The target is a fungal protein, the General stress protein FMN-binding split barrel domain-containing protein.

Target sequence: MSSTINTSTGNQSVDPYKSKSAEDPPLEQKIEDLVDFISETKYGMLTTKMSDSDLLTSRCMALAGKEHGGIDLIFHTNLFAGKTLDLSVHPQETNMSFLDQVTGSWASISGTAHIIADQETVQKYYTPTLAAWLGDLGDGVHDGGPTDPRIGVIRLEAKLATYSLARRGMFGRAVETIKSAAKGDVAVVNSIRELSTEELAEWRRSHK

Starting minibinder sequence: DDGLTDEERYERAKREFEARLEAFLRRKGKNTPKSKEDFRAAFEGEIAELGPKRFSVDMFFAFFEDMNTKER

Predicted starting complex, target first:
Amino acid sequence: MSSTINTSTGNQSVDPYKSKSAEDPPLEQKIEDLVDFISETKYGMLTTKMSDSDLLTSRCMALAGKEHGGIDLIFHTNLFAGKTLDLSVHPQETNMSFLDQVTGSWASISGTAHIIADQETVQKYYTPTLAAWLGDLGDGVHDGGPTDPRIGVIRLEAKLATYSLARRGMFGRAVETIKSAAKGDVAVVNSIRELSTEELAEWRRSHK
Amino acid sequence: DDGLTDEERYERAKREFEARLEAFLRRKGKNTPKSKEDFRAAFEGEIAELGPKRFSVDMFFAFFEDMNTKER
Repeated sequence: MSSTINTSTGNQSVDPYKSKSAEDPPLEQKIEDLVDFISETKYGMLTTKMSDSDLLTSRCMALAGKEHGGIDLIFHTNLFAGKTLDLSVHPQETNMSFLDQVTGSWASISGTAHIIADQETVQKYYTPTLAAWLGDLGDGVHDGGPTDPRIGVIRLEAKLATYSLARRGMFGRAVETIKSAAKGDVAVVNSIRELSTEELAEWRRSHK
Repeated sequence: DDGLTDEERYERAKREFEARLEAFLRRKGKNTPKSKEDFRAAFEGEIAELGPKRFSVDMFFAFFEDMNTKER
């Protein structure tokens, strides 16, 4: 095999999906498509690093809000849960991922977690779902209401995102996929995109 | 595609949710009027946010299984 990367007509790229998916749409489109996907999906897996080992753990989380044009993700947490301690110790080792099994779409978002417990923020994002999640301990204080001291907010500040989205509507993507397959290329859905730390910082500066 | 209107999807989801709610809460040891009220409010909030096409009663109850643990 000649070099592993060759742009001559006699060689294919290492991965045709990556080659076609490396085309880079405008930043606004990349952000809006990601934000729409994670909002429609809502549930995903949050991965954190343990405070007392080098191991990672994950659990299902529900998106509870979005800030800064959709790239700061809001979740509820119990301030006394083990994941909250882990995030306090290792805030920069955080990833949130989403998968839609029906379409095969997915997103991976790495970033810095901020644990927030001030009442203004807690009440801003409070929903009755928290009462169901926390339950009432019967002491008049831990009742799952807006002032329950167990309630905290995780703000995940996105620093890097990678995602693959199935296209909307069958006709546009189906046509492109069929043409690629007929020419011996693998099926391409223009699916893998990245948002760099610099692109996310630029978006954040212009969206409060 | 099941051919239902959004209202029909909502009504199906509501019936399924109500049919499963009491057994779920008994299994969790939380079968009280307050818990039922809280879970009904959570159901209404979640289906309103996601819409009846994307909302799943199975995912709703599966999510609350996980949130009631003190896992990392």

All structures and binding outcomes here are computed, and none has been measured.

If we change the binder's F to Q at position 63, do we lose affinity?

Prediction: Yes, computed affinity falls. In the binder's third helix, F63 rests against target Y43, M61, A62 and W133. Glutamine keeps only Y43 and A62, and the binder shifts, losing the contacts its D38 and F39 make with target A132. A polar amide seems a poor substitute for a ring in this largely hydrophobic patch. The parent sequence, meaning the best design so far, keeps F63.

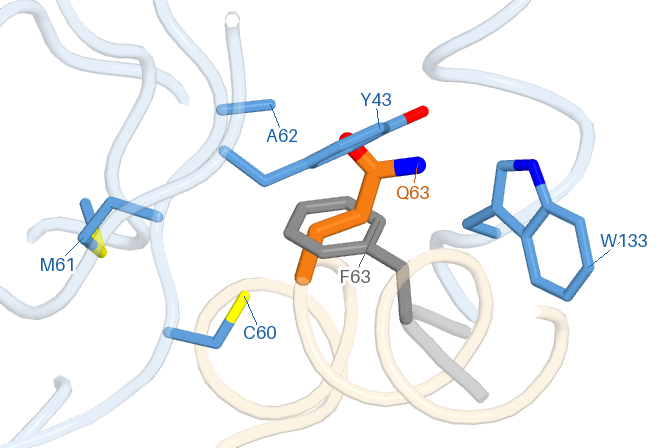
F to Q at position 63, with the old side chain gray, the new one orange, and target Y43, M61, A62 and W133 blue. Throughout, dashed lines are the polar contacts of just the one model drawn; some don't hold up in repeat predictions, and the text doesn't count them.

How does F to M at position 63 look for binding?

Prediction: Poor; modelled binding deteriorates. Methionine reaches target Y43, M61 and W133 and trades A62 for C60, but the binder shifts again, and its A42 leaves target T129. Hydrophobicity alone is apparently not enough, so the flat, rigid shape of phenylalanine may matter too.

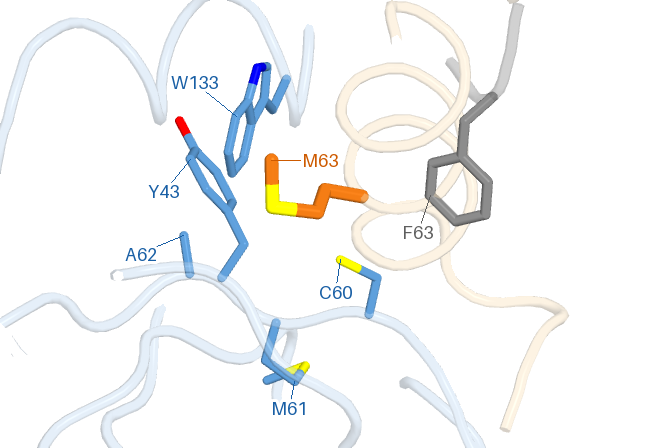
F to M at position 63 near target Y43, C60, M61 and W133, with the old binder laid onto the new pose.

Does E to D at position 71 sacrifice binding strength?

Prediction: Yes, a great deal of predicted strength is sacrificed. E71, in the binder's terminal loop, only grazes target G82 and K83. Aspartate keeps the charge on a shorter side chain, yet the binder can no longer be placed reliably. Such faint contacts do not explain so large a loss.

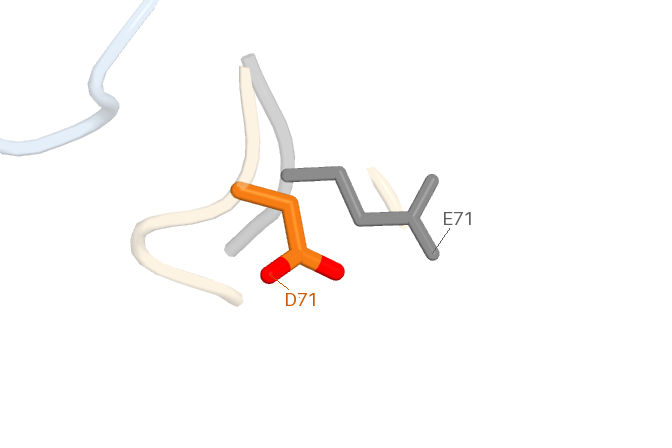
E to D at position 71, with no target residue close enough to be drawn.

Can you tell me whether A to L at position 41 affects how the binder binds the target?

Prediction: It doesn't appear to. A41, in the binder's second helix, just brushes target P128, and leucine finds no lasting contact. The extra hydrophobic surface seems to go unused, and the parent sequence keeps alanine.

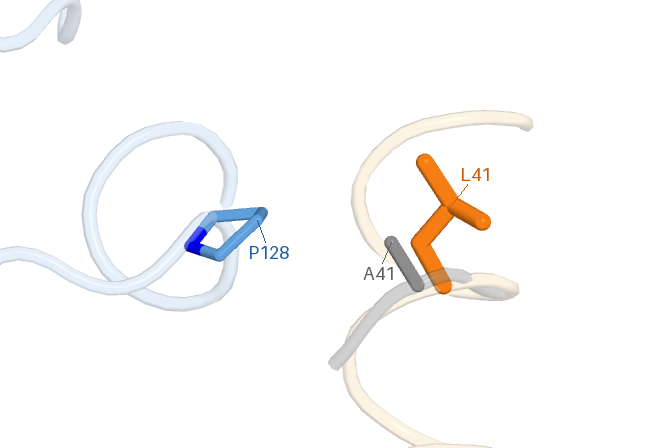
A to L at position 41, near target P128.

What is your verdict on L to P at position 50: tighter, looser, or same binding?

Prediction: Much looser, as modelled. Binder L50 lies against target K42, whose long side chain offers a hydrocarbon surface. With proline, no dependable binding arrangement emerges. Proline has less reach and lacks a backbone NH, so it may both remove this packing and disturb the second helix.

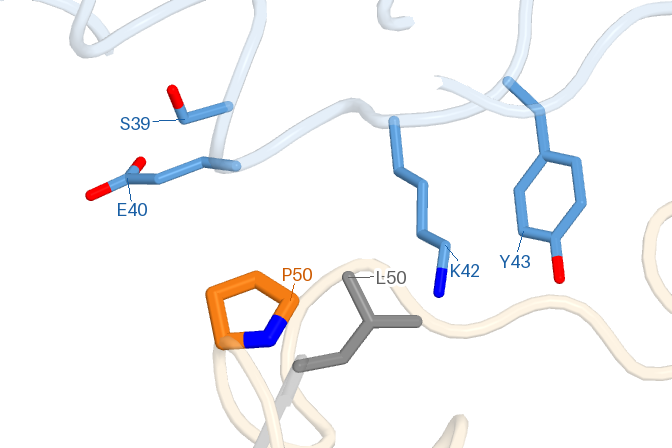
L to P at position 50, beside target S39, E40, K42 and Y43.

Could you give me your verdict on F to W at position 64: a help, a hindrance, or neither for binding the target?

Prediction: A major hindrance to computed binding. From the binder's third helix, F64 sits against T129, A132 and W133 on a target helix. With tryptophan, the binder's placement becomes uncertain. The larger ring system may not fit the space that phenylalanine fills.

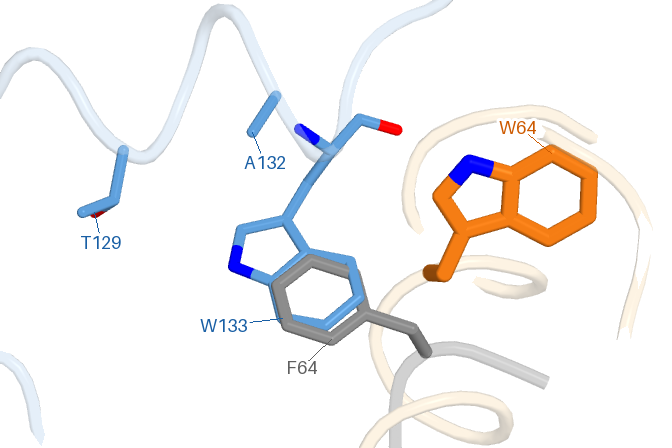
F to W at position 64, beside target T129, A132 and W133.

If we change F to L at position 39, do we lose affinity?

Prediction: Yes, affinity is expected to fall. Either side chain touches target A132 from the second helix, but with leucine, the neighboring binder residue D38 loses its contact with target A131. The larger ring may help support this part of the interface.

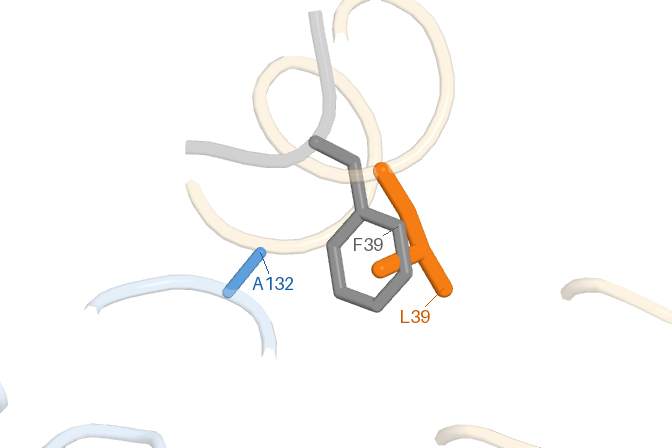
F to L at position 39, next to target A132.

How does L to N at position 50 look for binding?

Prediction: Very poor; predicted binding deteriorates sharply. Leucine leans on target K42, whereas the asparagine variant has no trustworthy placement. Asparagine and proline both suit a helix less well than leucine and offer less hydrophobic reach, and either shortcoming could account for both rounds.

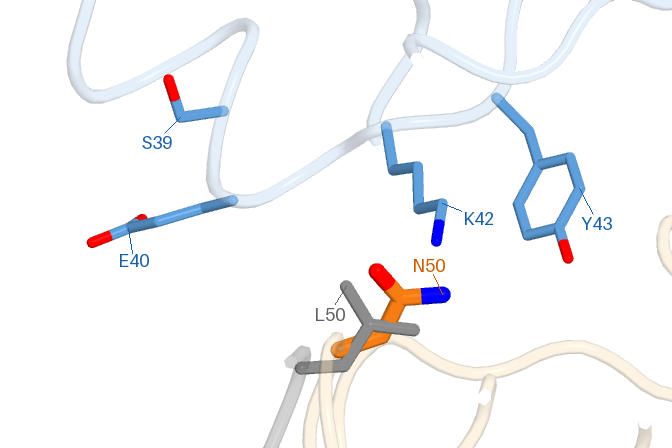
L to N at position 50, beside target S39, E40, K42 and Y43.

Does A to N at position 42 sacrifice binding strength?

Prediction: Yes, modelled strength is sacrificed. The methyl group of binder A42, in the second helix, meets target T129. With asparagine, it is unclear how the binder sits. A bigger, polar side chain probably fits badly where the two helices approach each other. The parent sequence is still the starting one.

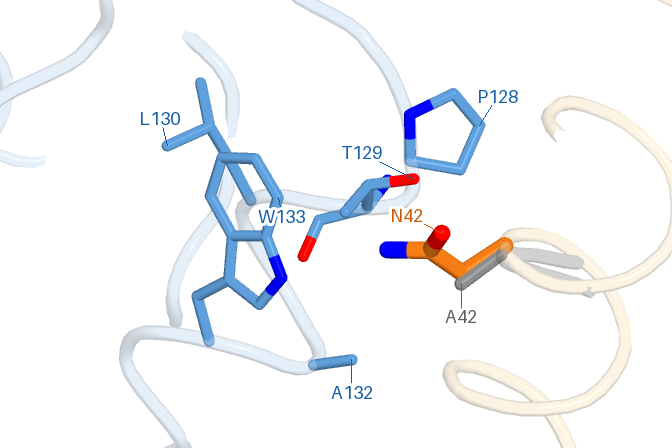
A to N at position 42 near target P128, T129, A132 and W133, with the variant laid onto the earlier design's pose.

Can you tell me whether F to W at position 63 affects how the binder binds the target?

Prediction: It seems to: computed binding weakens. Tryptophan retains target Y43, M61 and A62 but loses W133, so being aromatic is not sufficient. Glutamine, methionine and tryptophan each miss part of the patch that phenylalanine covers, which suggests a specific fit of shape.

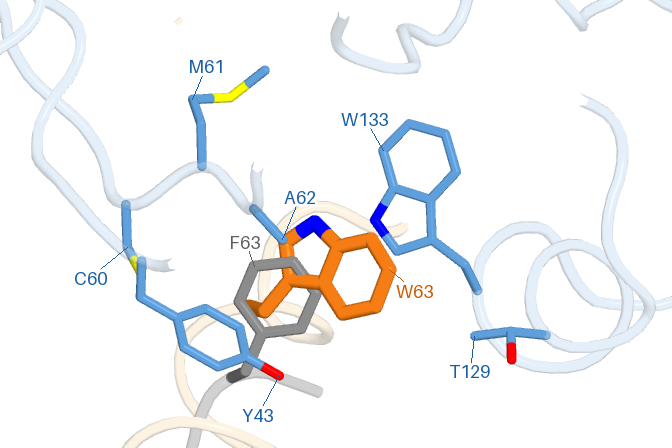
F to W at position 63, among target Y43, M61, A62, T129 and W133.

What is your verdict on K to R at position 30: tighter, looser, or same binding?

Prediction: Tighter, as computed. K30, in a binder loop, has no consistent partner on the target. Arginine hydrogen-bonds to the backbone of target A132 and W133, and binder E46 gains a hydrogen bond to target T129. Carbonyl groups near the end of a helix are often free to accept hydrogen bonds, and arginine's broad guanidinium group can probably span them better than lysine's amine. R30 joins the parent sequence.

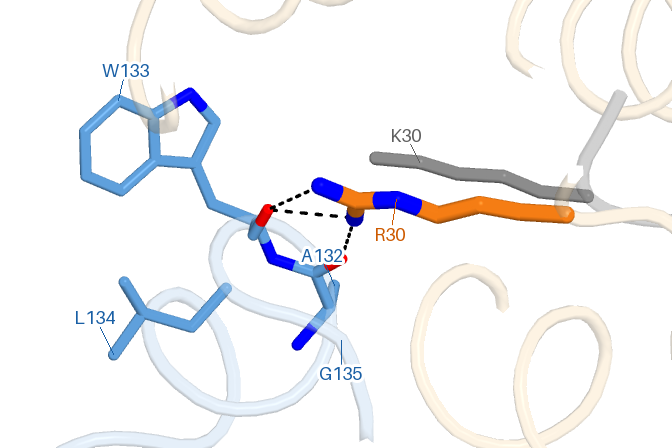
K to R at position 30, near target A132, W133, L134 and G135.

Could you give me your verdict on D to R at position 38: a help, a hindrance, or neither?

Prediction: A help to modelled binding. Binder D38, in the second helix, lies against target A131 and A132. Arginine keeps that packing, extends it to target G144, and hydrogen-bonds to the backbone of target A131 and D143. Its length and hydrogen-bond donors, which aspartate lacks, plausibly explain the gain.

Elsewhere, binder K34 forms a salt bridge with target D136 and binder N68 gains a backbone hydrogen bond with target W133, although binder R30 loses its bond to target A132. R38 is carried forward.

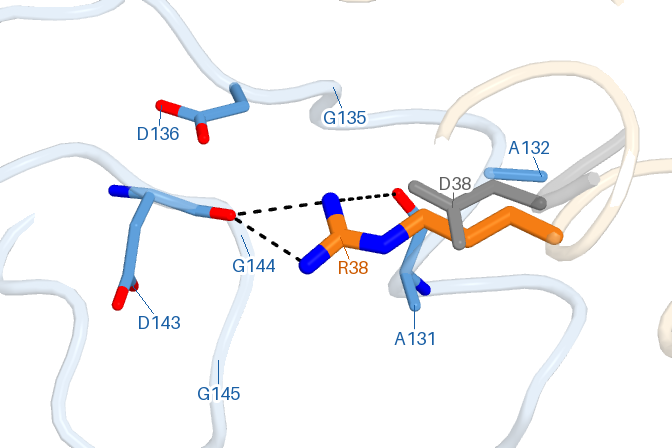
D to R at position 38, near target A131, A132, D136, D143 and G144.

If we change N to P at position 68, do we lose affinity?

Prediction: No, we gain a great deal of predicted affinity. In the binder's terminal loop, N68 shares a backbone hydrogen bond with target W133, touches target L134 and hydrogen-bonds to target R150. Proline gives up those bonds and nestles against target N78, W133 and L134. Its ring may suit this partly hydrophobic surface while stiffening the loop.

The effects spread: binder R30 bonds to the backbone of target A132 and W133, and target T129 now meets binder F63 instead of F64. Binder K70 and R72 lose contacts with target G82 and M50, respectively. P68 enters the parent sequence.

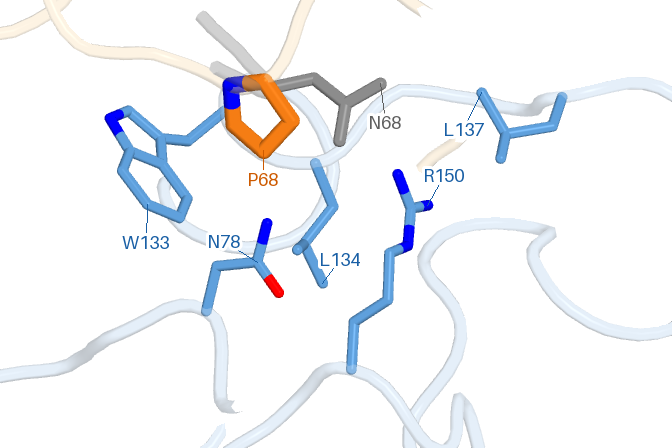
N to P at position 68, near target N78, W133, L134 and R150.

How does F to N at position 64 look for binding?

Prediction: Poor; binding is expected to deteriorate. In the parent sequence, F64 presses against target A132 and W133, while asparagine hardly reaches W133. Binder E46 also loses its hydrogen bond to target Y43, and binder F63 leaves target T129. Together with the tryptophan round, this points to a hydrophobic space sized for phenylalanine, which stays.

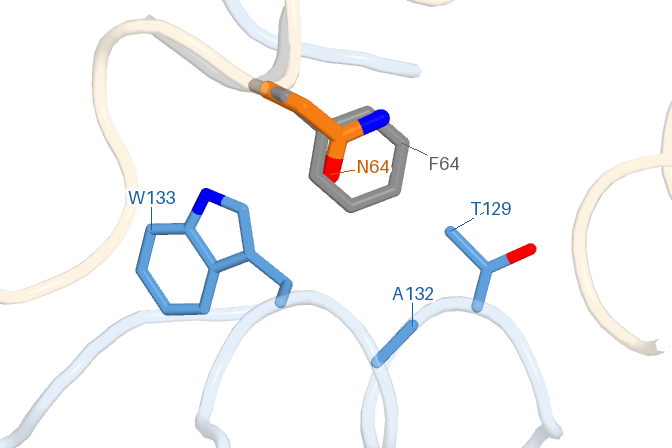
F to N at position 64, beside target T129, A132 and W133.

Does R to H at position 72 sacrifice binding strength?

Prediction: No, computed strength is roughly preserved. R72, the binder's last residue, touches target F80 and makes a backbone hydrogen bond to target R150. Histidine keeps only the F80 contact, suggesting that the bond contributes little. The parent sequence retains R72.

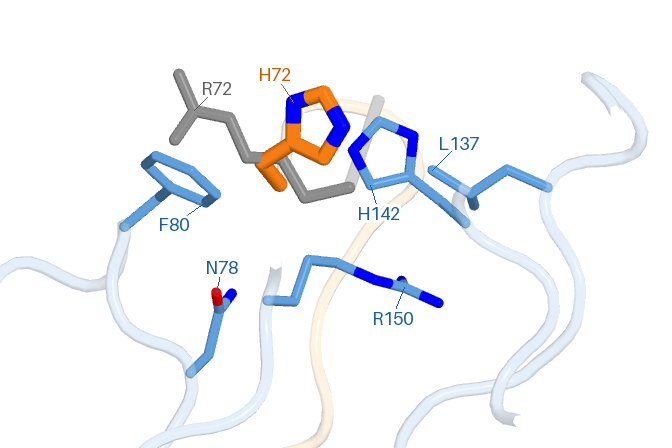
R to H at position 72, near target N78, F80, H142 and R150.

Can you tell me whether R to H at position 38 affects how the binder binds the target?

Prediction: It seems to: modelled binding weakens. Histidine still rests on target A131 and A132, but arginine's hydrogen bonds to the backbone of target A131 and D143 are gone. The ring is probably too short to replace them, and the edit is not kept.

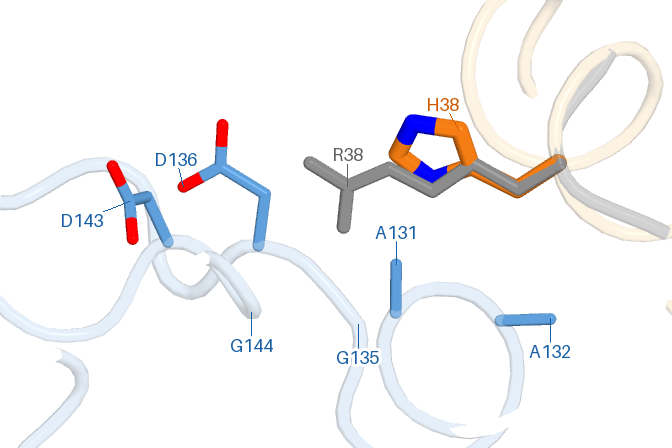
R to H at position 38, near target A131, A132, D143 and G144.

What is your verdict on R to N at position 38: tighter, looser, or same binding?

Prediction: Looser, as computed. Of arginine's partners on the target, asparagine keeps only A132, and binder F63 also loses target T129. Asparagine can donate hydrogen bonds, so arginine's advantage likely depends on reach, perhaps aided by positive charge near target D136 and D143. R38 stays.

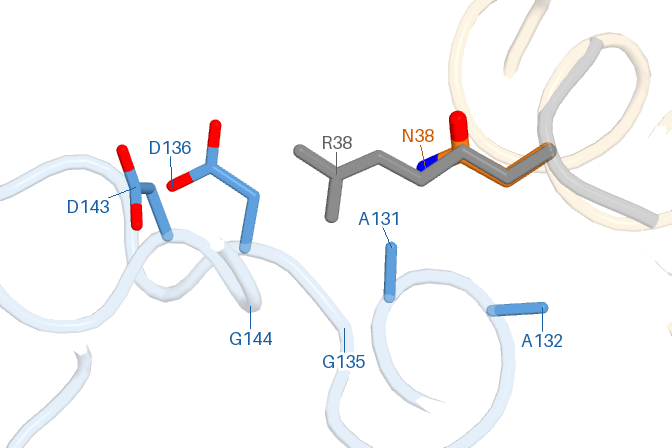
R to N at position 38, near target A131, A132, D136 and D143.

The best design of the series carries K to R at position 30, D to R at position 38 and N to P at position 68. It is predicted to bind far better than the start, and its interface is modelled with confidence.

Final sequence: DDGLTDEERYERAKREFEARLEAFLRRKGRNTPKSKERFRAAFEGEIAELGPKRFSVDMFFAFFEDMPTKER

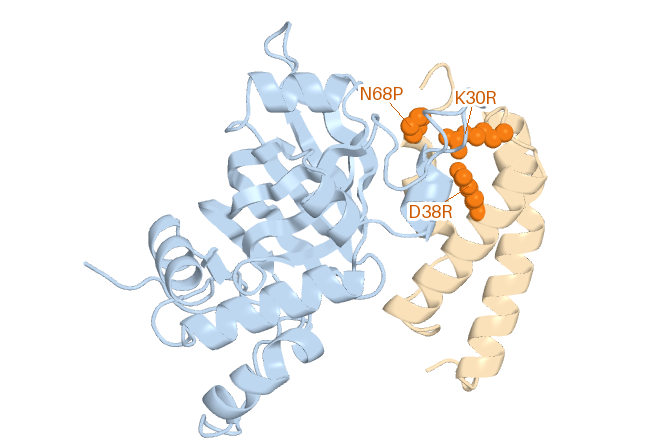
The whole final complex, with the target pale blue, the binder pale orange, and side chains that differ from the start as orange spheres.

The predictions favor a binder with closely fitted phenylalanines at positions 63 and 64, which together cover target Y43, M61, A62, T129, A132 and W133. In the second helix, they favor a ring at position 39 against target A132, a small alanine at 42 against target T129, and a hydrophobic, helix-friendly leucine at 50 against target K42.

Around this core, they favor arginines at binder positions 30 and 38, long enough to donate hydrogen bonds to the target backbone from A131 to L134 and at D143, and a loop proline at 68 against target N78, W133 and L134. Salt bridges also link binder K34 to target D136, binder E46 and E49 to target K42, binder R54 to target E40, and binder D66 to target K83, though no edit tests these directly.

The changes to avoid, as modelled, are larger or polar replacements for F63 and F64, methionine at 63, leucine at 39, asparagine at 42, proline or asparagine at 50, and shorter side chains at 38. Aspartate at 71 is also strongly disfavored, for reasons the contacts leave open, while leucine at 41 and histidine at 72 make little predicted difference.